# Shaping a minibinder against a CheW-like domain protein

The target was a CheW-like domain-containing protein from an Acidobacteriota bacterium.

Target sequence: MSVHRSSDNERLRRRAGETVILFSVGGAKFAIAASAVDEIRDLAGLQKLVLGTLGQKFAKVKQMLERQGQRYFVVDACEHFHLAMARPTRLLVLRHAPAAVTVNAIDCMLELNAMQALPRAFSGEERDWYRGLALINGRVIPVVRPEAFLSKAEVILIEASLRGREAGARAVAGA

The starting binder was a 75-residue minibinder built around two helices: GKEELERRMRELVAKLYELLFKLILTTKKYKEAKKKGSSKEEIERLAERIEDLKERSKETGEEIDRVFDEYERLS

Folding the sequences together gives this model.
């Protein structure tokens, strides 16, 4: 009798043991591990990024940031999550990728006590986007995978596109 | 492996931009030839080259998509 509930109770009591940043995109709430974010800043210094032929593939990446001698590709979180466009106010600079994410608001920072795996009803893109679900103040909040905002393959194509565009621009100017 | 696919993606993107650059220059030559009344043979040659460059660019773009999808599948 008492033994049969131990595994379920232990899973529910097994915390993620991590601090998350709660943020808003298009009227929806999300969480991201604070350890995945190097800086939260305003939108100053963002530069327009034009990718030419490959731009349709990267509709969510329209800006870039140069920071501490490093280039960051700026992901529009509304585009990433397929949500209605809303005015961004903050930028999450990611720690382990040359990417940053515009979000509509930063709500708070809090410690997760537990996180549930995604139910099977989540499929396709959502399973790529989310690490799990958390219950925060009576609401179910997706915890995002930071690496899903911009994959290594996407970075490779964007960087190669910039090189190709720069080379082509120099060649046209010299002709 | 994944490292080979990375190299392949870089090569294909470089090829695509080379083709697009050639397409821009050839289109410029075509428009100039028509404006100054160049021979019918020269105008037709340039038009044929433009179509060839468009086809090769499309094929290269499709290969980029295939390699990208394969890389993502392995990730």
């Amino acid at each position: 009798m008492s033994v049969h509930r131990s595994s379920d109770n232990e899973r529910l009591r097994r915390r993620a043991g991590e601090t998350v940043i709660l943020f808003s995109v298009g009227g929806a709430k999300f969480a991201i591990a604070a350890s995945a974010v190097d800086e939260i800043r305003d939108l100053a210094g963002l530069q327009k990024l034009v990718l030419g032929t490959l731009g349709q593939k990267f509709a969510k990446v329209k800006q870039m940031l140069e920071r501490q001698g490093q280039r960051y590709f700026v992901v529009d979180a509304c585009e990433h999550f397929h949500l209605a466009m809303a005015r961004p106010t903050r930028l999450l600079v990611l720690r382990h990728a040359p990417a940053a994410v515009t979000v509509n608001a930063i709500d708070c920072m809090l410690e997760l006590n537990a996180m549930q795996a995604l139910p099977r009803a989540f499929s396709g893109e959502e399973r790529d986007w989310y690490r799990g679900l958390a219950l925060i103040n009576g609401r179910v909040i997706p915890v995002v995978r930071p690496e899903a905002f911009l994959s290594k393959a996407e970075v490779i194509l964007i960087e190669a596109s910039l090189r190709g565009r720069e080379a082509g621009a120099r060649a046209v100017a010299g002709a | 492996g994944k490292e080979e696919l990375e190299r392949r993606m870089r090569e294909l993107v470089a090829k695509l931009y080379e083709l697009l650059f050639k397409l821009i220059l050839t289109t410029k030559k075509y428009k100039e030839a028509k404006k100054k009344g160049s021979s019918k043979e020269e105008i037709e040659r340039l038009a044929e080259r433009i179509e060839d460059l468009k086809e090769r660019s499309k094929e290269t773009g499709e290969e980029i998509d295939r390699v990208f999808d394969e890389y993502e599948r392995l990730s």

The site ran along the target's C-terminal helical stretch, from S151 to A175, and took in the L51–L54 loop and nearby K57. The binder's first helix followed that stretch, with E6 beside target K152, Y17 by the loop and F21 over G168, A171 and V172. Its second helix contributed F68 near target L157, and D65 paired with K57.

Each design was compared with the parent, meaning the best design up to that point. All structures and binding effects here were computed rather than measured, so they may be mistaken.

## L16M, Y17I and F21Y

Together, these first-helix substitutions were predicted to destabilize the complex severely. Binder Y17 had hydrogen-bonded to the backbone of target L51 and lain against S161, G164 and R165, while L16 only grazed the loop. The new design had no reliable pose. Isoleucine cannot make that hydrogen bond, but the added hydroxyl at 21 or the methionine could also have been responsible.

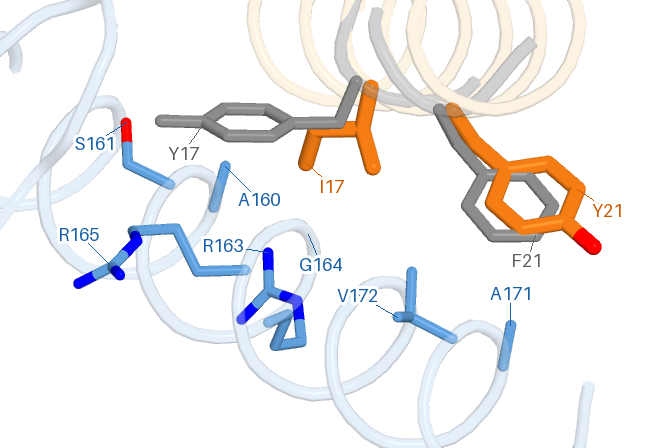
Y17I and F21Y laid onto the parent's pose near target S161, G164, R165 and V172, with old side chains gray, new ones orange and target residues blue. Here and below, any dashes link polar atoms that lie close in one sampled model; some don't hold up in repeat predictions, and the text doesn't count them.

## F21A

F21A was expected to enhance affinity. The phenylalanine had covered target G168, A171 and V172, whereas alanine touched only G168. Farther along the first helix, however, binder I24 now reached V172 and L25 reached A175. Glycine leaves a flat patch on a helix, and a small partner probably let the two helices draw closer. This design became the parent.

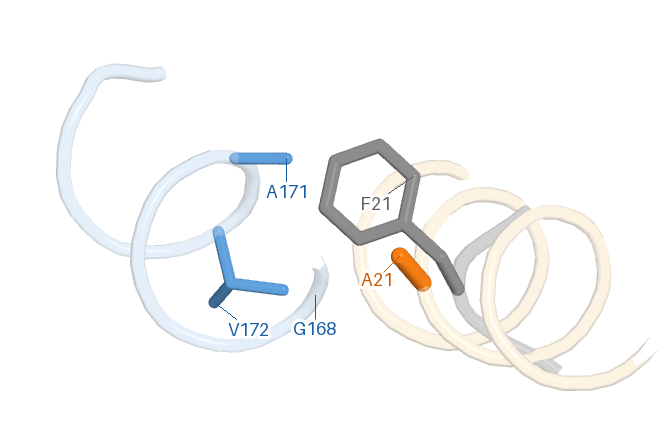
F21A beside target G168, A171 and V172.

## L25Y

A tyrosine at binder position 25 was predicted to diminish binding sharply. Leucine had rested on target V172 and A175. Tyrosine kept only A175, and binder I24 lost V172 too. The long, polar-tipped ring may have been a poor fit for these small hydrophobic residues.

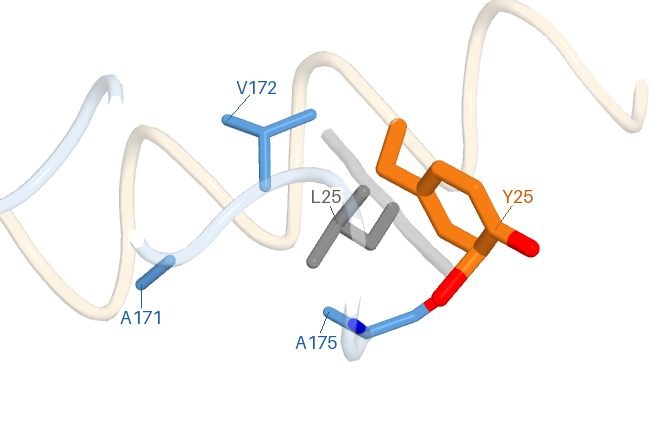
L25Y near target A171, V172 and A175.

## E6S

With E6S, the design was predicted to bind much more weakly. Near the start of the first helix, E6 had formed a salt bridge with target K152 and leaned on I156. Serine is short and uncharged, so it could probably replace neither interaction, and no dependable pose emerged.

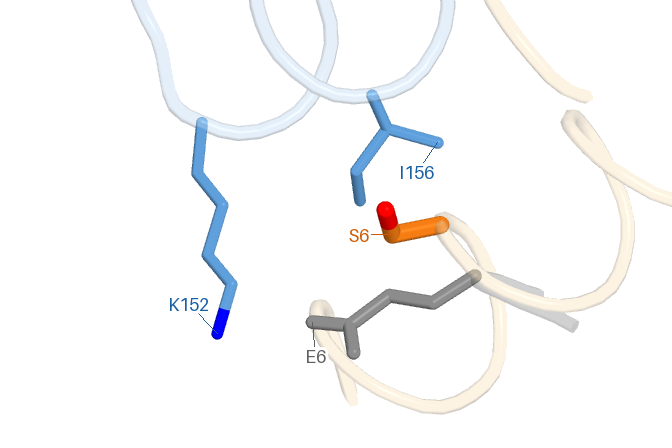
E6S laid onto the parent's pose near target K152 and I156.

## L20I

L20I was predicted to stabilize the complex. Both side chains sat against T53 in the target loop. Elsewhere, binder Y17 gained a hydrogen bond to target S161, while binder F68 lost contact with K57. Isoleucine branches closer to the backbone, which may have shifted the helix to Y17's advantage. The substitution joined F21A in the parent.

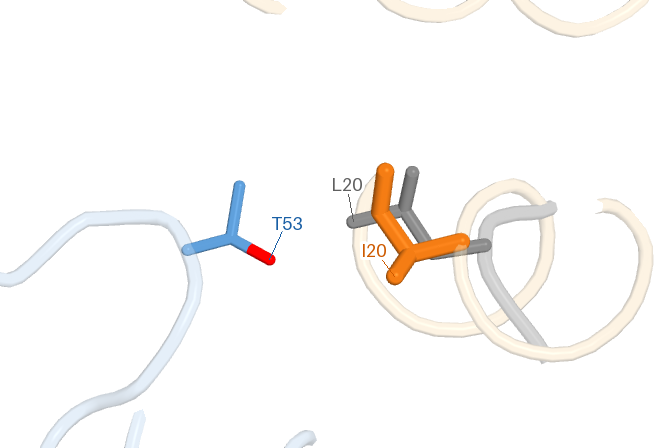
L20I next to target T53.

## A21M

Methionine at 21 was expected to reduce affinity substantially. Where alanine had sat snugly on target G168, it only brushed G168 and V172. Binder F68 regained K57, but Y17 lost its bond to S161 and I20 came away from T53. The longer side chain plausibly propped the helices apart.

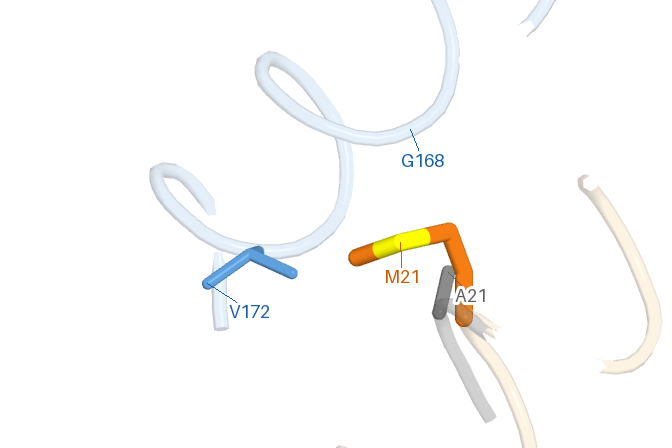
A21M beside target G168 and V172.

## R10F, Y17W and I24V

This trio was predicted to diminish binding greatly. In the parent, binder R10 lay on target I156, close to the like-charged R163, and I24 touched V172. Y17 hydrogen-bonded to S161 and the backbone of L51, T53 and L54. The design could not be placed with confidence. Tryptophan is bulkier and lacks tyrosine's hydroxyl, which may have outweighed any relief of charge repulsion, though no substitution was tested alone.

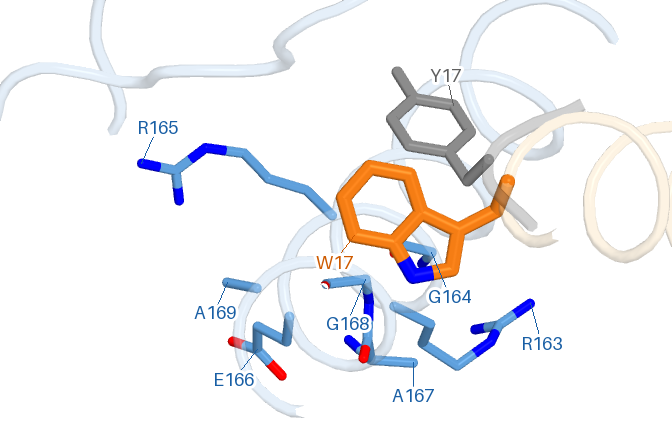
Y17W laid onto the parent's pose near target G164, R165 and G168.

## G61K

G61K was predicted to leave binding essentially unchanged. The second-helix glycine had made no consistent contact with the target, and lysine just skimmed T53, while binder F68 recovered its contact with K57. The position seemed peripheral enough to accept a long side chain without benefiting from it. The parent kept glycine.

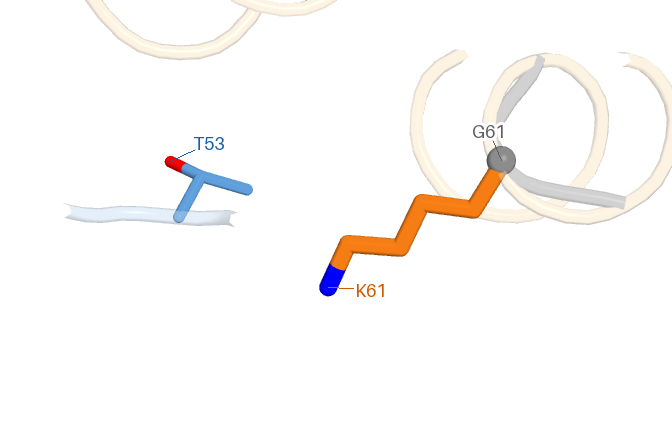
G61K near target T53.

## F68L

The F68L design was predicted to bind far more weakly. On the second helix, the ring had spread across target A153, E154 and L157, but leucine made only glancing contact with K57, A153 and L157. Other binder residues let go as well: M9 of A153, I64 of L157 and E72 of its hydrogen bond to S151. The broad ring apparently helped seat this whole end of the binder.

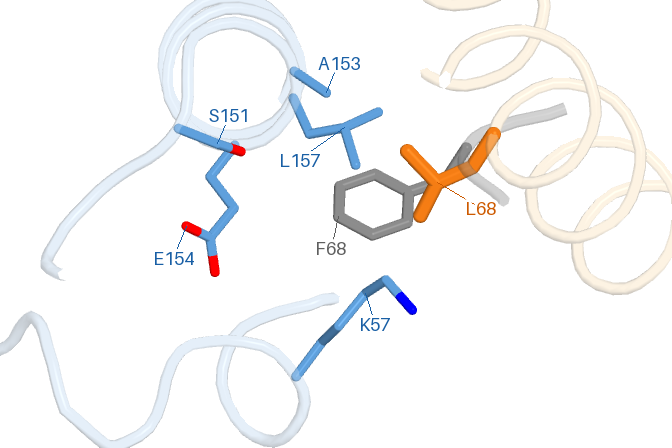
F68L among target K57, A153, E154 and L157.

## A21V

A large destabilization of the complex was predicted for A21V. Valine kept the contact with target G168 and added V172, yet binder Y17 lost its packing on T53 and L54 and its bond to the L54 backbone. As with methionine, extra bulk at 21 seemed to disturb Y17, one helical turn away.

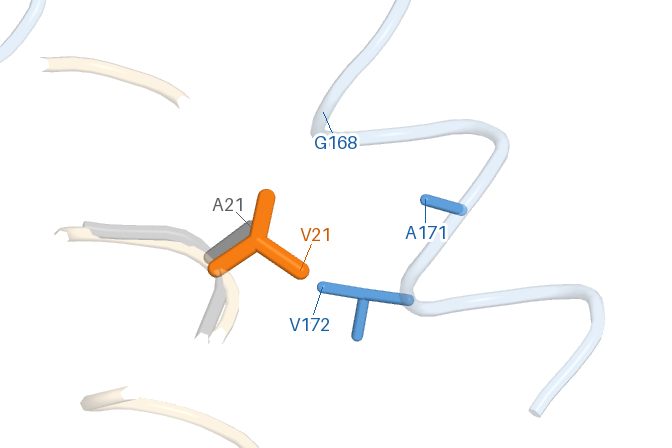
A21V beside target G168, A171 and V172.

## E6I

E6I was expected to reduce affinity markedly. Isoleucine might have suited target I156, but it could not replace glutamate's salt bridge to K152, and the design had no trustworthy pose. A hydrophobic side chain alone appeared insufficient here.

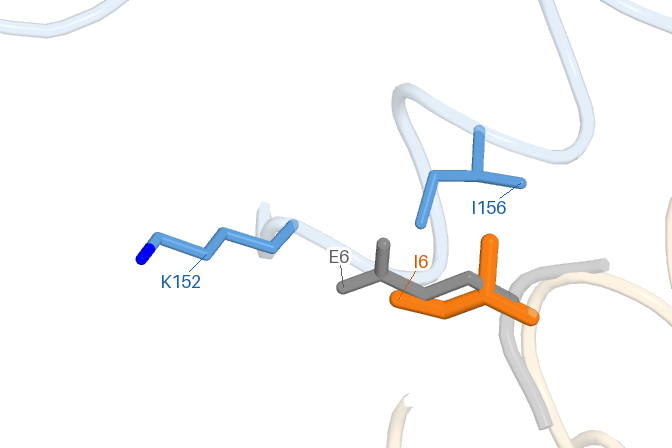
E6I laid onto the parent's pose near target K152 and I156.

## Y17F, D65S and E72Q

Combined, these were predicted to diminish binding drastically. They removed the hydroxyl from binder Y17, the charge that D65 paired with target K57, and the charge on E72, which had hydrogen-bonded to S151. No convincing pose remained. With polar contacts altered on both helices, the loss could not be pinned on any one substitution.

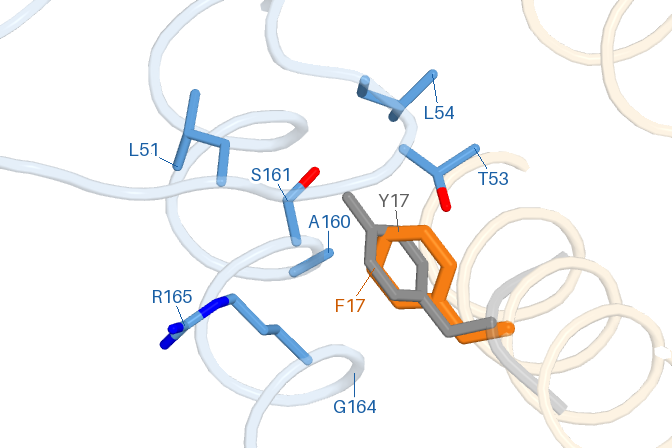
Y17F laid onto the parent's pose near target L51, T53, L54 and S161.

## Y17F, I20E and F68V

This design was predicted to bind much more weakly than the parent. Binder F17 still lay on target G164 and R165, but lost tyrosine's hydrogen bonds and its hold on the loop. E20 traded packing on T53 for a hydrogen bond to it, V68 scarcely reached A153 and L157, and L25 slipped off A175. The new bond evidently did not compensate. Given the F68L result, the smaller residue at 68 may have mattered as much as the missing hydroxyl.

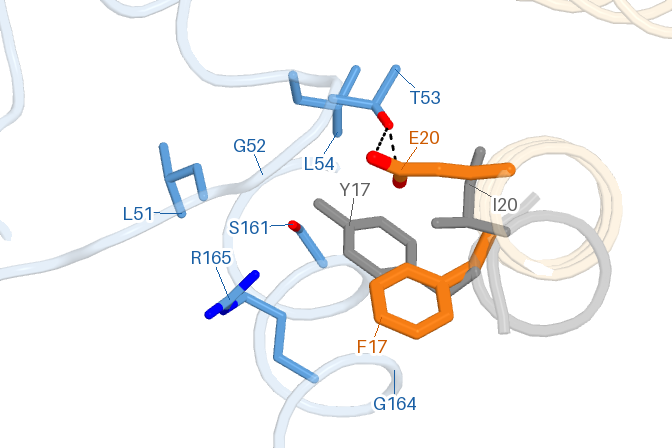
Y17F and I20E near target L51, T53, L54, G164 and R165.

## E6D

Shortening binder E6 to aspartate was predicted to destabilize the complex strongly. The negative charge remained, but the modelled binder had no settled pose. Alongside serine and isoleucine, this suggested that bridging to target K152 while lying on I156 took both glutamate's charge and its length.

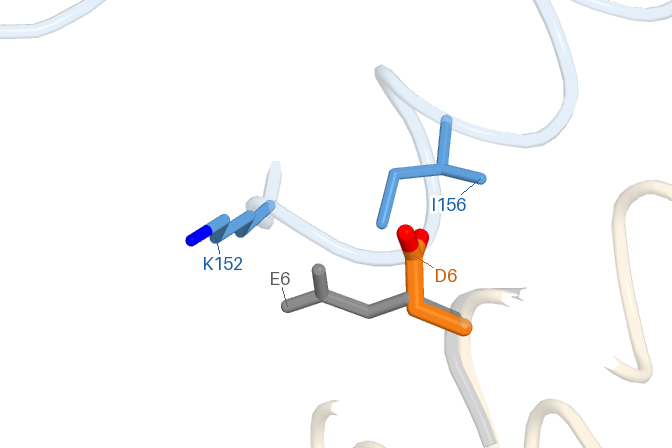
E6D laid onto the parent's pose near target K152 and I156.

## L25I, E32K and S39P

These substitutions were predicted to boost binding, and all were kept. Binder I25 touched target V172 and A175, just as leucine had. Position 32 in the first helix and position 39 in the binder's loop made no lasting target contact before or after. Proline might have stiffened that loop, but the contacts did not explain the gain or single out its source.

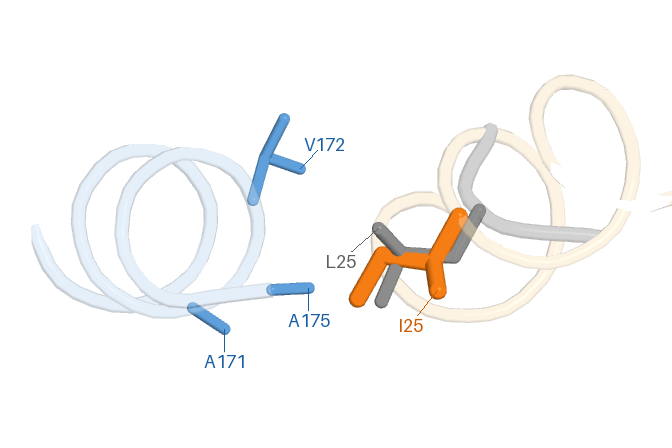
L25I near target A171, V172 and A175.

## The resulting binder

The best design overall carried L20I, F21A, L25I, E32K and S39P: GKEELERRMRELVAKLYELIAKLIITTKKYKKAKKKGSPKEEIERLAERIEDLKERSKETGEEIDRVFDEYERLS

It was expected to bind far more tightly than the starting design, and its interface was modelled with confidence. Binder L16 now rested on target T53 and L54, I20 was no longer a clear contact, and F68 again reached K57.

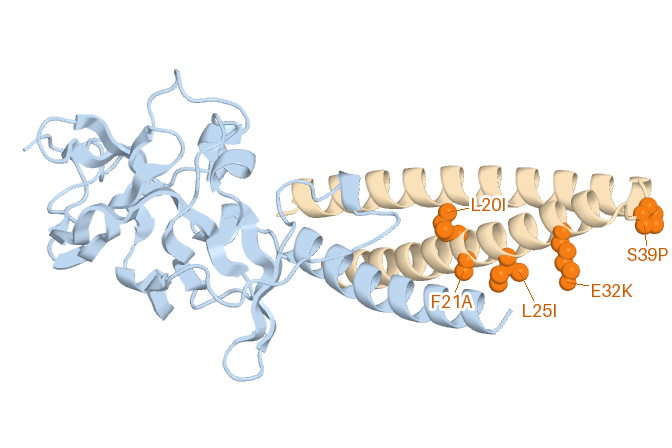
The final complex, with the target pale blue, the binder pale orange and side chains that differ from the start shown as orange spheres.

## What this target wants from a binder

The predictions favored glutamate at binder position 6, facing target K152 and I156, and a broad aromatic ring at 68, over A153, E154 and L157. Tyrosine at 17 linked the target's loop to its helix through hydrogen bonds and packing. Every design replacing it fared badly, although all carried other substitutions too.

Opposite target G168, the models preferred alanine at 21, with aliphatic residues at 24 and 25 meeting V172 and A175. Isoleucine outperformed leucine at 20. Hydrophobic M9, V13 and I64, and the polar contacts of D65 and E72, supported the interface but were never tested individually.

The changes to avoid, by these predictions, were added bulk at 21, tyrosine at 25, a smaller side chain at 68, and loss of length or charge at 6.